Researcher: The target is a thymidylate kinase from the unclassified Parcubacteria group: METNPKYVVFDGMDGSGKGTQIDALKEELGDRVVFTREPGGTPFAEEIRKLVRDNPLAGQSTALNNFLLFWAAREEVMHNLVMPSLKEGKHVFSDRGDSSTFAFQIYGEQRNDMFDPFTLMRELVFAKSRMRREPDLYIIFDLPAEIARERVMLAGRGELNHFDTRDIAYYERVRAGFRFFAQHYPTVKIIDATKTPERVHREVQMLLAAEMVIPEYAFVV

The starting design is an 85-residue minibinder: SYENLTPEEKKKKIKKYKKEHEKLLKKMVKKLQKKAASGKSGITQEQVDDAERMFILVWENLLRKENVKLMAEFNERNKKFIKKL

Modelled complex:
Amino acid sequence: METNPKYVVFDGMDGSGKGTQIDALKEELGDRVVFTREPGGTPFAEEIRKLVRDNPLAGQSTALNNFLLFWAAREEVMHNLVMPSLKEGKHVFSDRGDSSTFAFQIYGEQRNDMFDPFTLMRELVFAKSRMRREPDLYIIFDLPAEIARERVMLAGRGELNHFDTRDIAYYERVRAGFRFFAQHYPTVKIIDATKTPERVHREVQMLLAAEMVIPEYAFVV
Amino acid sequence: SYENLTPEEKKKKIKKYKKEHEKLLKKMVKKLQKKAASGKSGITQEQVDDAERMFILVWENLLRKENVKLMAEFNERNKKFIKKL
């Protein structure tokens, strides 16, 4: 069944099991879907990702500087990957999106002064006058912050980065940010990520079918 | 064929495919419930409920979009799906 191409964002806190779900979708859907990530997805945006995550100086970056760098990476991937892929008739599934910038850089960093700039950046980057659009669907993997942090600590027993050292209050603010984002945009759907990976995956399939992204999932029992 | 439908032809086809969907949905659910009740299939009642909910949600989307072509295709695939059950 051929449907209109959809731009779908998968988001949530680290430790939510988002990566497991995306990996399962890659195996099931193959080249029907272009899979990307933010920051990243193009050579230039991957350099921004390295700057923000891997550079020894990354921990010195401010909340505002990171906000601007994530929007720059998003502009790049929208122009050079997302919109061209949709034009070719392929769905685009992104590991993170503007919902991450909202949750981490605004709520996590306690930067309420960034709400209006966020709205302006969405209007600028997703401008229909530039033949662009916002995501058609967001799937947010929600879980209590203490569970998310526990999962991250167990998985990351090796080397920690500067994001791994945040306290529980930071993670609670990030969770609140994702939940507030979902209240503000009707295209945002929340999944209870405390359930088994199999149940979470079934709910992902149900959302993708119900929104006519992958209607064939209706015929999987 | 679907590109050149008049509004009245479109409405008539939607009504036809909606009735067909409702019959197929009942049949599909009944077959899945029988398999779940048997205890031999590995199908659980939760899986039956999920399948029913998913078909209803997909169909509600098709109705909202008035997508006659996909209504027909979805019903044909449901017929094949039911035969394999």

How does it sit?

Modeller: Every structure and outcome here is computed, not measured. Binder helix 2 lies along a target helix, with E46 and D50 forming salt bridges to R199 and nonpolar side chains covering M206, A209 and A210. Binder helix 3 meets the target's M1 and its C-terminal tail around F219.

Researcher: Take H21Y with M54R. H21, in helix 1, has no steady target contact; M54, in helix 2, rests against the target's M206, A209, Y217 and A218. Would this variant bind weaker or stronger than the start?

Modeller: Much weaker, the predictions say. R54 hydrogen-bonds to the target's V220 backbone but gives up A209 and Y217, while Y21 makes no contact. Lost packing could matter, but neither mutation is isolated.

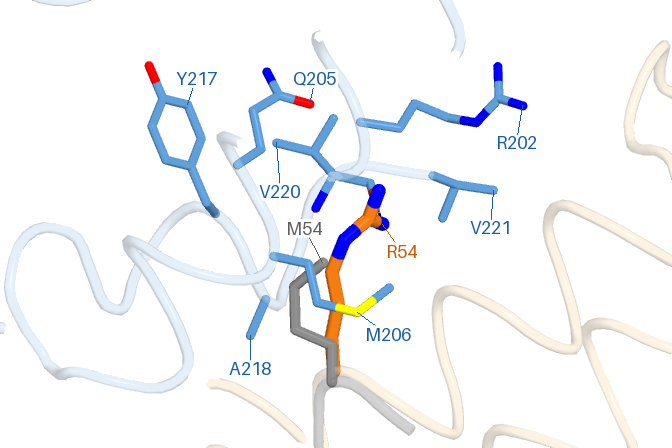
M54R near the target's M206, A218 and V220, with the old side chain gray, the new one orange and target residues blue. These views use one predicted model apiece and draw its polar contacts as dashes; the text counts only contacts that most of the models share.

Researcher: Now R53M, M54R and N78G. R53 touches the target's M206, and N78, in helix 3, touches F219. Is affinity lost or gained?

Modeller: A gain is predicted, making this the current lead. M53 keeps M206, G78 only grazes F219, and R54 hydrogen-bonds to the Y217 and V220 backbones. The binder's E46 and D50 gain salt bridges to R202. Removing R53's charge may suit this arginine-rich site; evidently M54R's outcome depends on its companions.

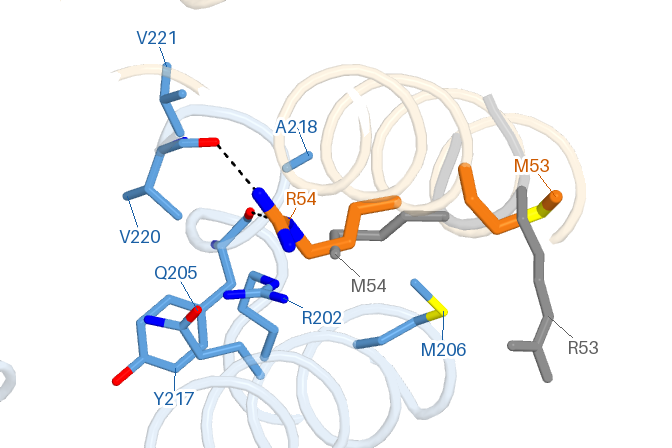
M54R and R53M with the target's R202, M206, Y217 and V220.

Researcher: D50 pairs with the target's R202 and touches M206; L62, further along helix 2, meets M212. Do D50K and L62I make a stronger partner?

Modeller: No, a far weaker one is expected. K50 has no steady contact, I62 only brushes A210 and M212, and the binder's E46 loses its salt bridges. Reversing a charge facing arginines is the likely problem.

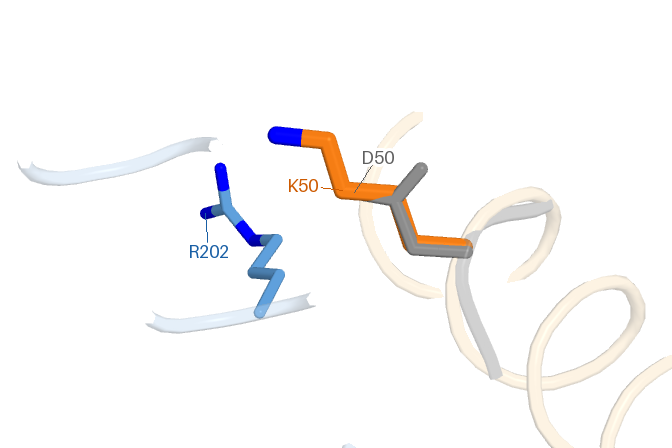
D50K near the target's R202, with the old binder laid onto the new pose.

Researcher: Q47, in helix 2, leans on the target's R202; K84, in helix 3, has no steady contact. With Q47K and K84R, weaker or stronger?

Modeller: Stronger, by prediction, so this becomes the current lead. K47 lies against R202 despite their like charges, and R84 skims F219. The binder's R54 adds hydrogen bonds to Q205 and the R202 backbone. That network may outweigh the repulsion, though neither mutation can be credited alone.

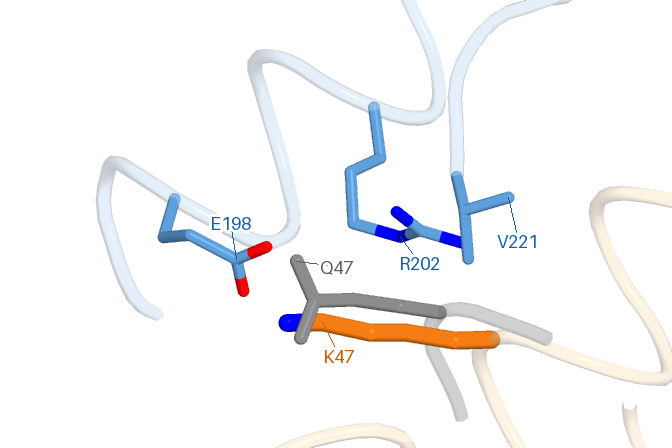
Q47K with the target's E198, R202 and V221.

Researcher: K16I and K27E sit in helix 1, K65E in helix 2. None of these lysines steadily touches the target. Does affinity fall or rise?

Modeller: Predicted affinity falls. The replacements make no steady contact either, so the contacts offer no explanation.

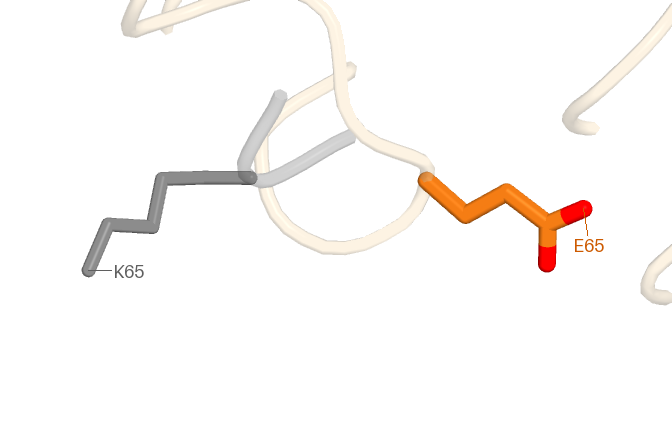
K65E, with the old binder laid onto the new pose and no target residue close enough to draw.

Researcher: Consider R54V, L57Y and N61H, all in helix 2. Besides R54's hydrogen bonds, L57 covers the target's M206 and A210, and N61 hydrogen-bonds to the A210 backbone and touches M212. A stronger partner?

Modeller: No, far weaker in the model. V54 keeps only packing on M206 and A218, Y57 leaves A210, and H61 hydrogen-bonds to E211 instead. Losing the backbone hydrogen bonds plausibly contributes.

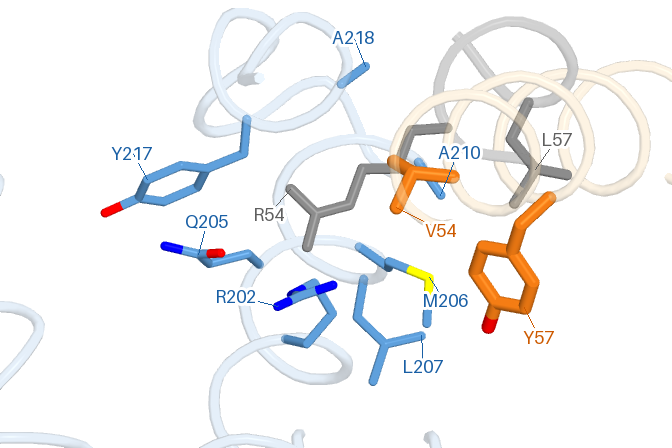
R54V and L57Y with the target's Q205, M206, A210 and A218.

Researcher: What about K47D, L62M and R77Q? K47 meets the target's R202, L62 meets M212, and R77, in helix 3, meets M1 and F219. Weaker or stronger?

Modeller: Weaker, as computed. D47 forms salt bridges to R199 and R202, and M62 and Q77 keep their predecessors' partners. But the binder's R54 loses its hydrogen bonds to R202 and Q205, which may cost more than the new charge pairs provide.

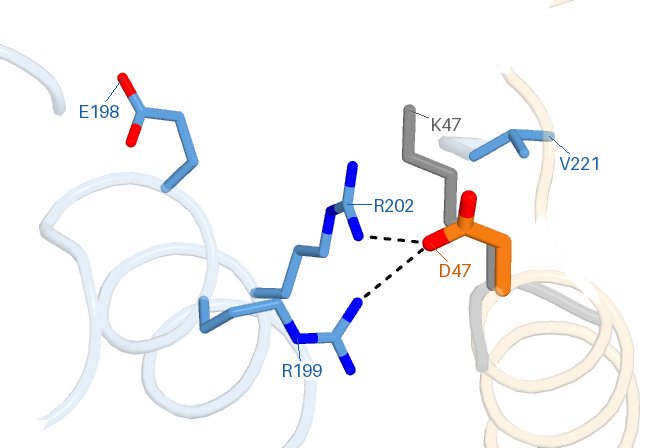
K47D with the target's R199 and R202.

Researcher: K11E and Q33R change helix 1 residues with no steady target contact. A loss or a gain?

Modeller: A predicted loss. Neither new residue engages the target. The binder's F55 leaves A218 and V58 picks up P215, but the cause is unclear.

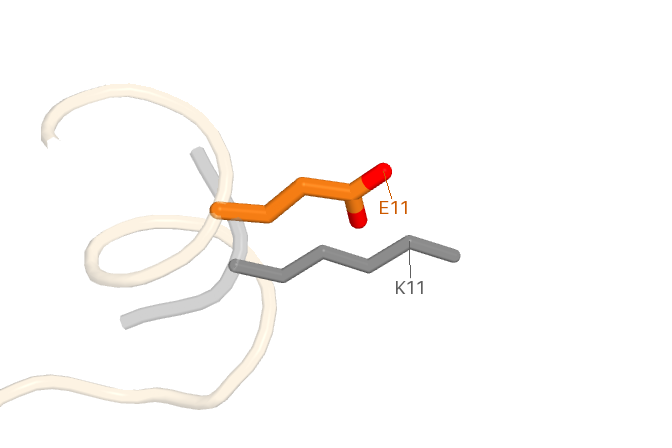
K11E, with no target residue close enough to draw.

Researcher: L62 touches the target's M212, and E73, in helix 3, touches M1. Do L62Q and E73K give a stronger partner?

Modeller: No, a much weaker one is predicted. Q62 stays on M212, K73 moves to E2, and the binder's L70 and R77 also lose M1. Polar glutamine probably suits methionine poorly, and uncovering M1 may add to the cost.

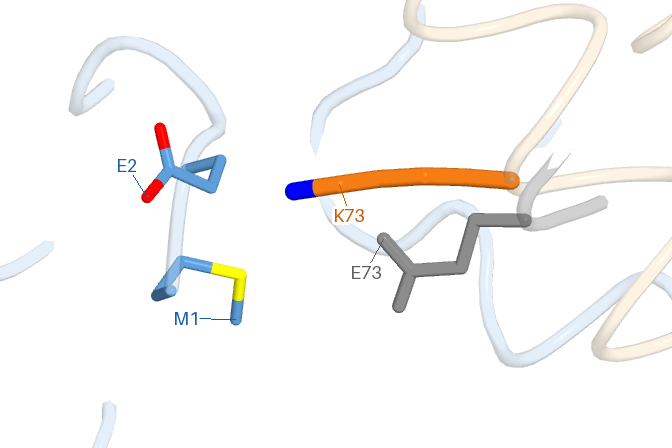
E73K with the target's M1 and E2.

Researcher: In helix 3, L70 rests on the target's M1, and F74 on M1, A218 and F219. With L70D and F74W, weaker or stronger?

Modeller: Far weaker is the prediction, and the pose shifts. Both new residues meet M212 instead of M1, and the binder's E46 loses R199. Added charge and bulk may fit this nonpolar patch badly.

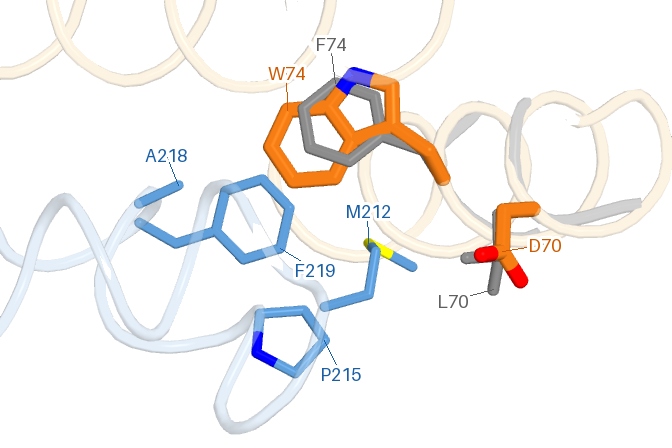
F74W and L70D near the target's M212, A218 and F219, with the old binder laid onto the new pose.

Researcher: R54 hydrogen-bonds to the target's R202, Q205 and Y217, while G78 just grazes F219. Do R54Q and G78Y lose or gain affinity?

Modeller: They lose heavily in the prediction. The model cannot place this variant confidently, so its contacts are unknown. Glutamine's shorter reach or tyrosine's bulk could be responsible.

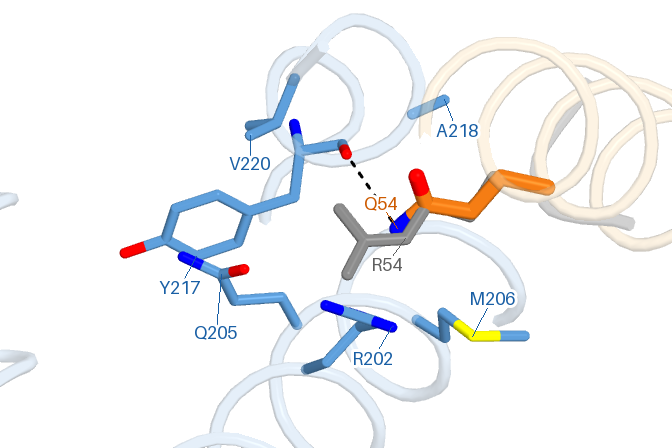
R54Q with the target's R202, Q205 and Y217.

Researcher: K13, in helix 1, and D49, in helix 2, have no steady target contact. Do K13Y and D49E make a stronger partner?

Modeller: No, an equivalent one is expected. Neither replacement engages the target, and the current lead stays.

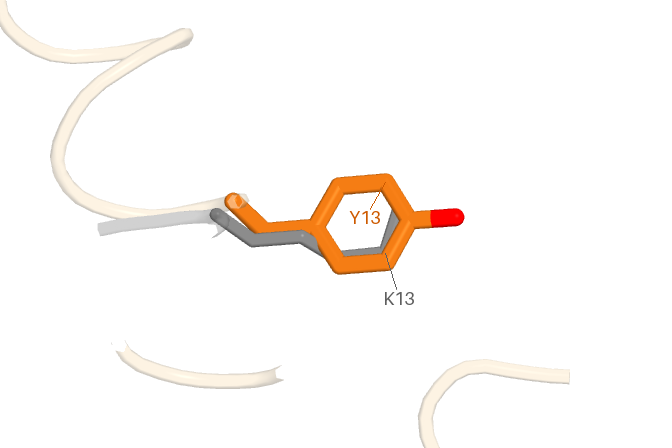
K13Y, with no target residue close enough to draw.

Researcher: D50E and R54Y change the salt bridge to the target's R202 and the neighbouring hydrogen-bond network. Weaker or stronger?

Modeller: Much weaker, as modelled, with a shifted pose. E50 hardly reaches R202. Y54 hydrogen-bonds to R202 but loses Q205 and Y217, and the binder's E46 loses R199. Geometry seems to matter even when position 50 keeps its charge.

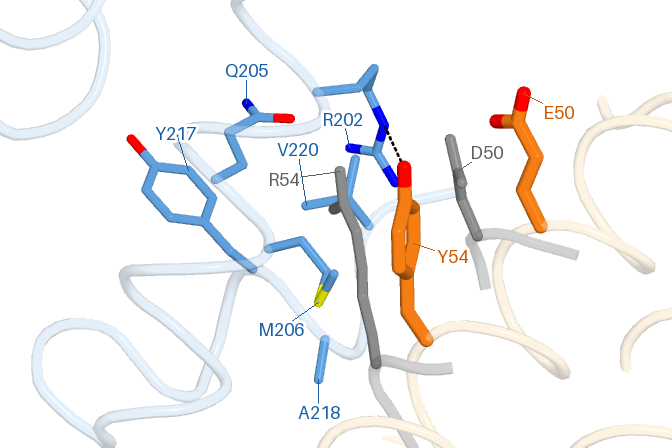
R54Y and D50E with the target's R202, Q205, M206 and A218.

Researcher: D50S and R54V alter those same contacts, and R77N changes a residue touching the target's M1 and F219. Does affinity drop or climb?

Modeller: It is predicted to drop. S50 keeps only M206, V54 keeps M206 and A218, and N77 keeps only F219. These shorter side chains lose the R202 salt bridge and the hydrogen-bond network, which probably explains it.

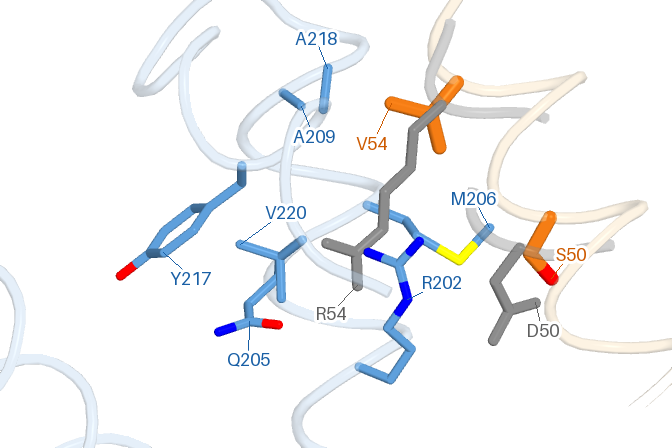
R54V and D50S with the target's R202, Q205, M206 and A218.

Researcher: M53 lies on the target's M206, E73 on M1, and F74 on M1, A218 and F219. Do M53Y, E73D and F74W give a stronger partner?

Modeller: No, a far weaker one by prediction. Y53 loses steady contact, D73 only brushes M212, and W74 again trades M1 for M212. The binder's E46 also loses R199. Both F74W variants show this pattern, suggesting tryptophan fits poorly, though it is never changed alone.

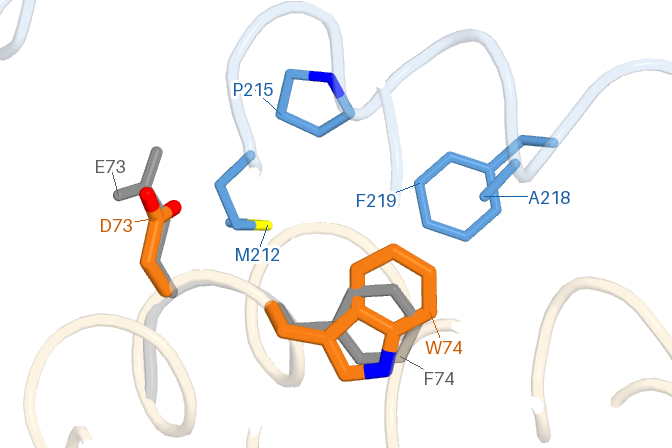
F74W and E73D near the target's M212, A218 and F219, with the old binder laid onto the new pose.

Researcher: Which design is best overall?

Modeller: The one carrying Q47K, R53M, M54R, N78G and K84R, which has a confidently modelled interface and is predicted to bind better than the start: SYENLTPEEKKKKIKKYKKEHEKLLKKMVKKLQKKAASGKSGITQEKVDDAEMRFILVWENLLRKENVKLMAEFNERGKKFIKRL

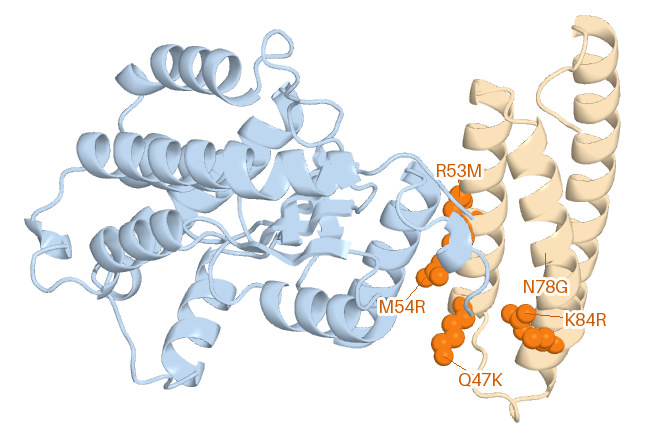
The final complex, with the target pale blue, the binder pale orange and side chains that differ from the start as orange spheres.

Researcher: So what does this target want from a binder?

Modeller: The predictions favor acidic E46 and D50 facing the target's R199 and R202. They favor arginine at binder position 54, alongside M53, reaching Q205 and the R202 and Y217 backbones, and N61 hydrogen-bonding to the A210 backbone.

They also favor nonpolar cover: the binder's M53, L57, V58 and L62 along the target's M206 to M212; L70 and F74 on M1; F55, F74 and F81 around F219; and L32 and I43 on V221.

Since mutations always come in groups, individual warnings are tentative. The predictions disfavor replacing D50 or R54, polar residues at 62 or 70, and larger rings at 53, 57 or 74. Extra salt bridges, as with D47, do not guarantee a predicted gain, and changes away from the interface are not always harmless.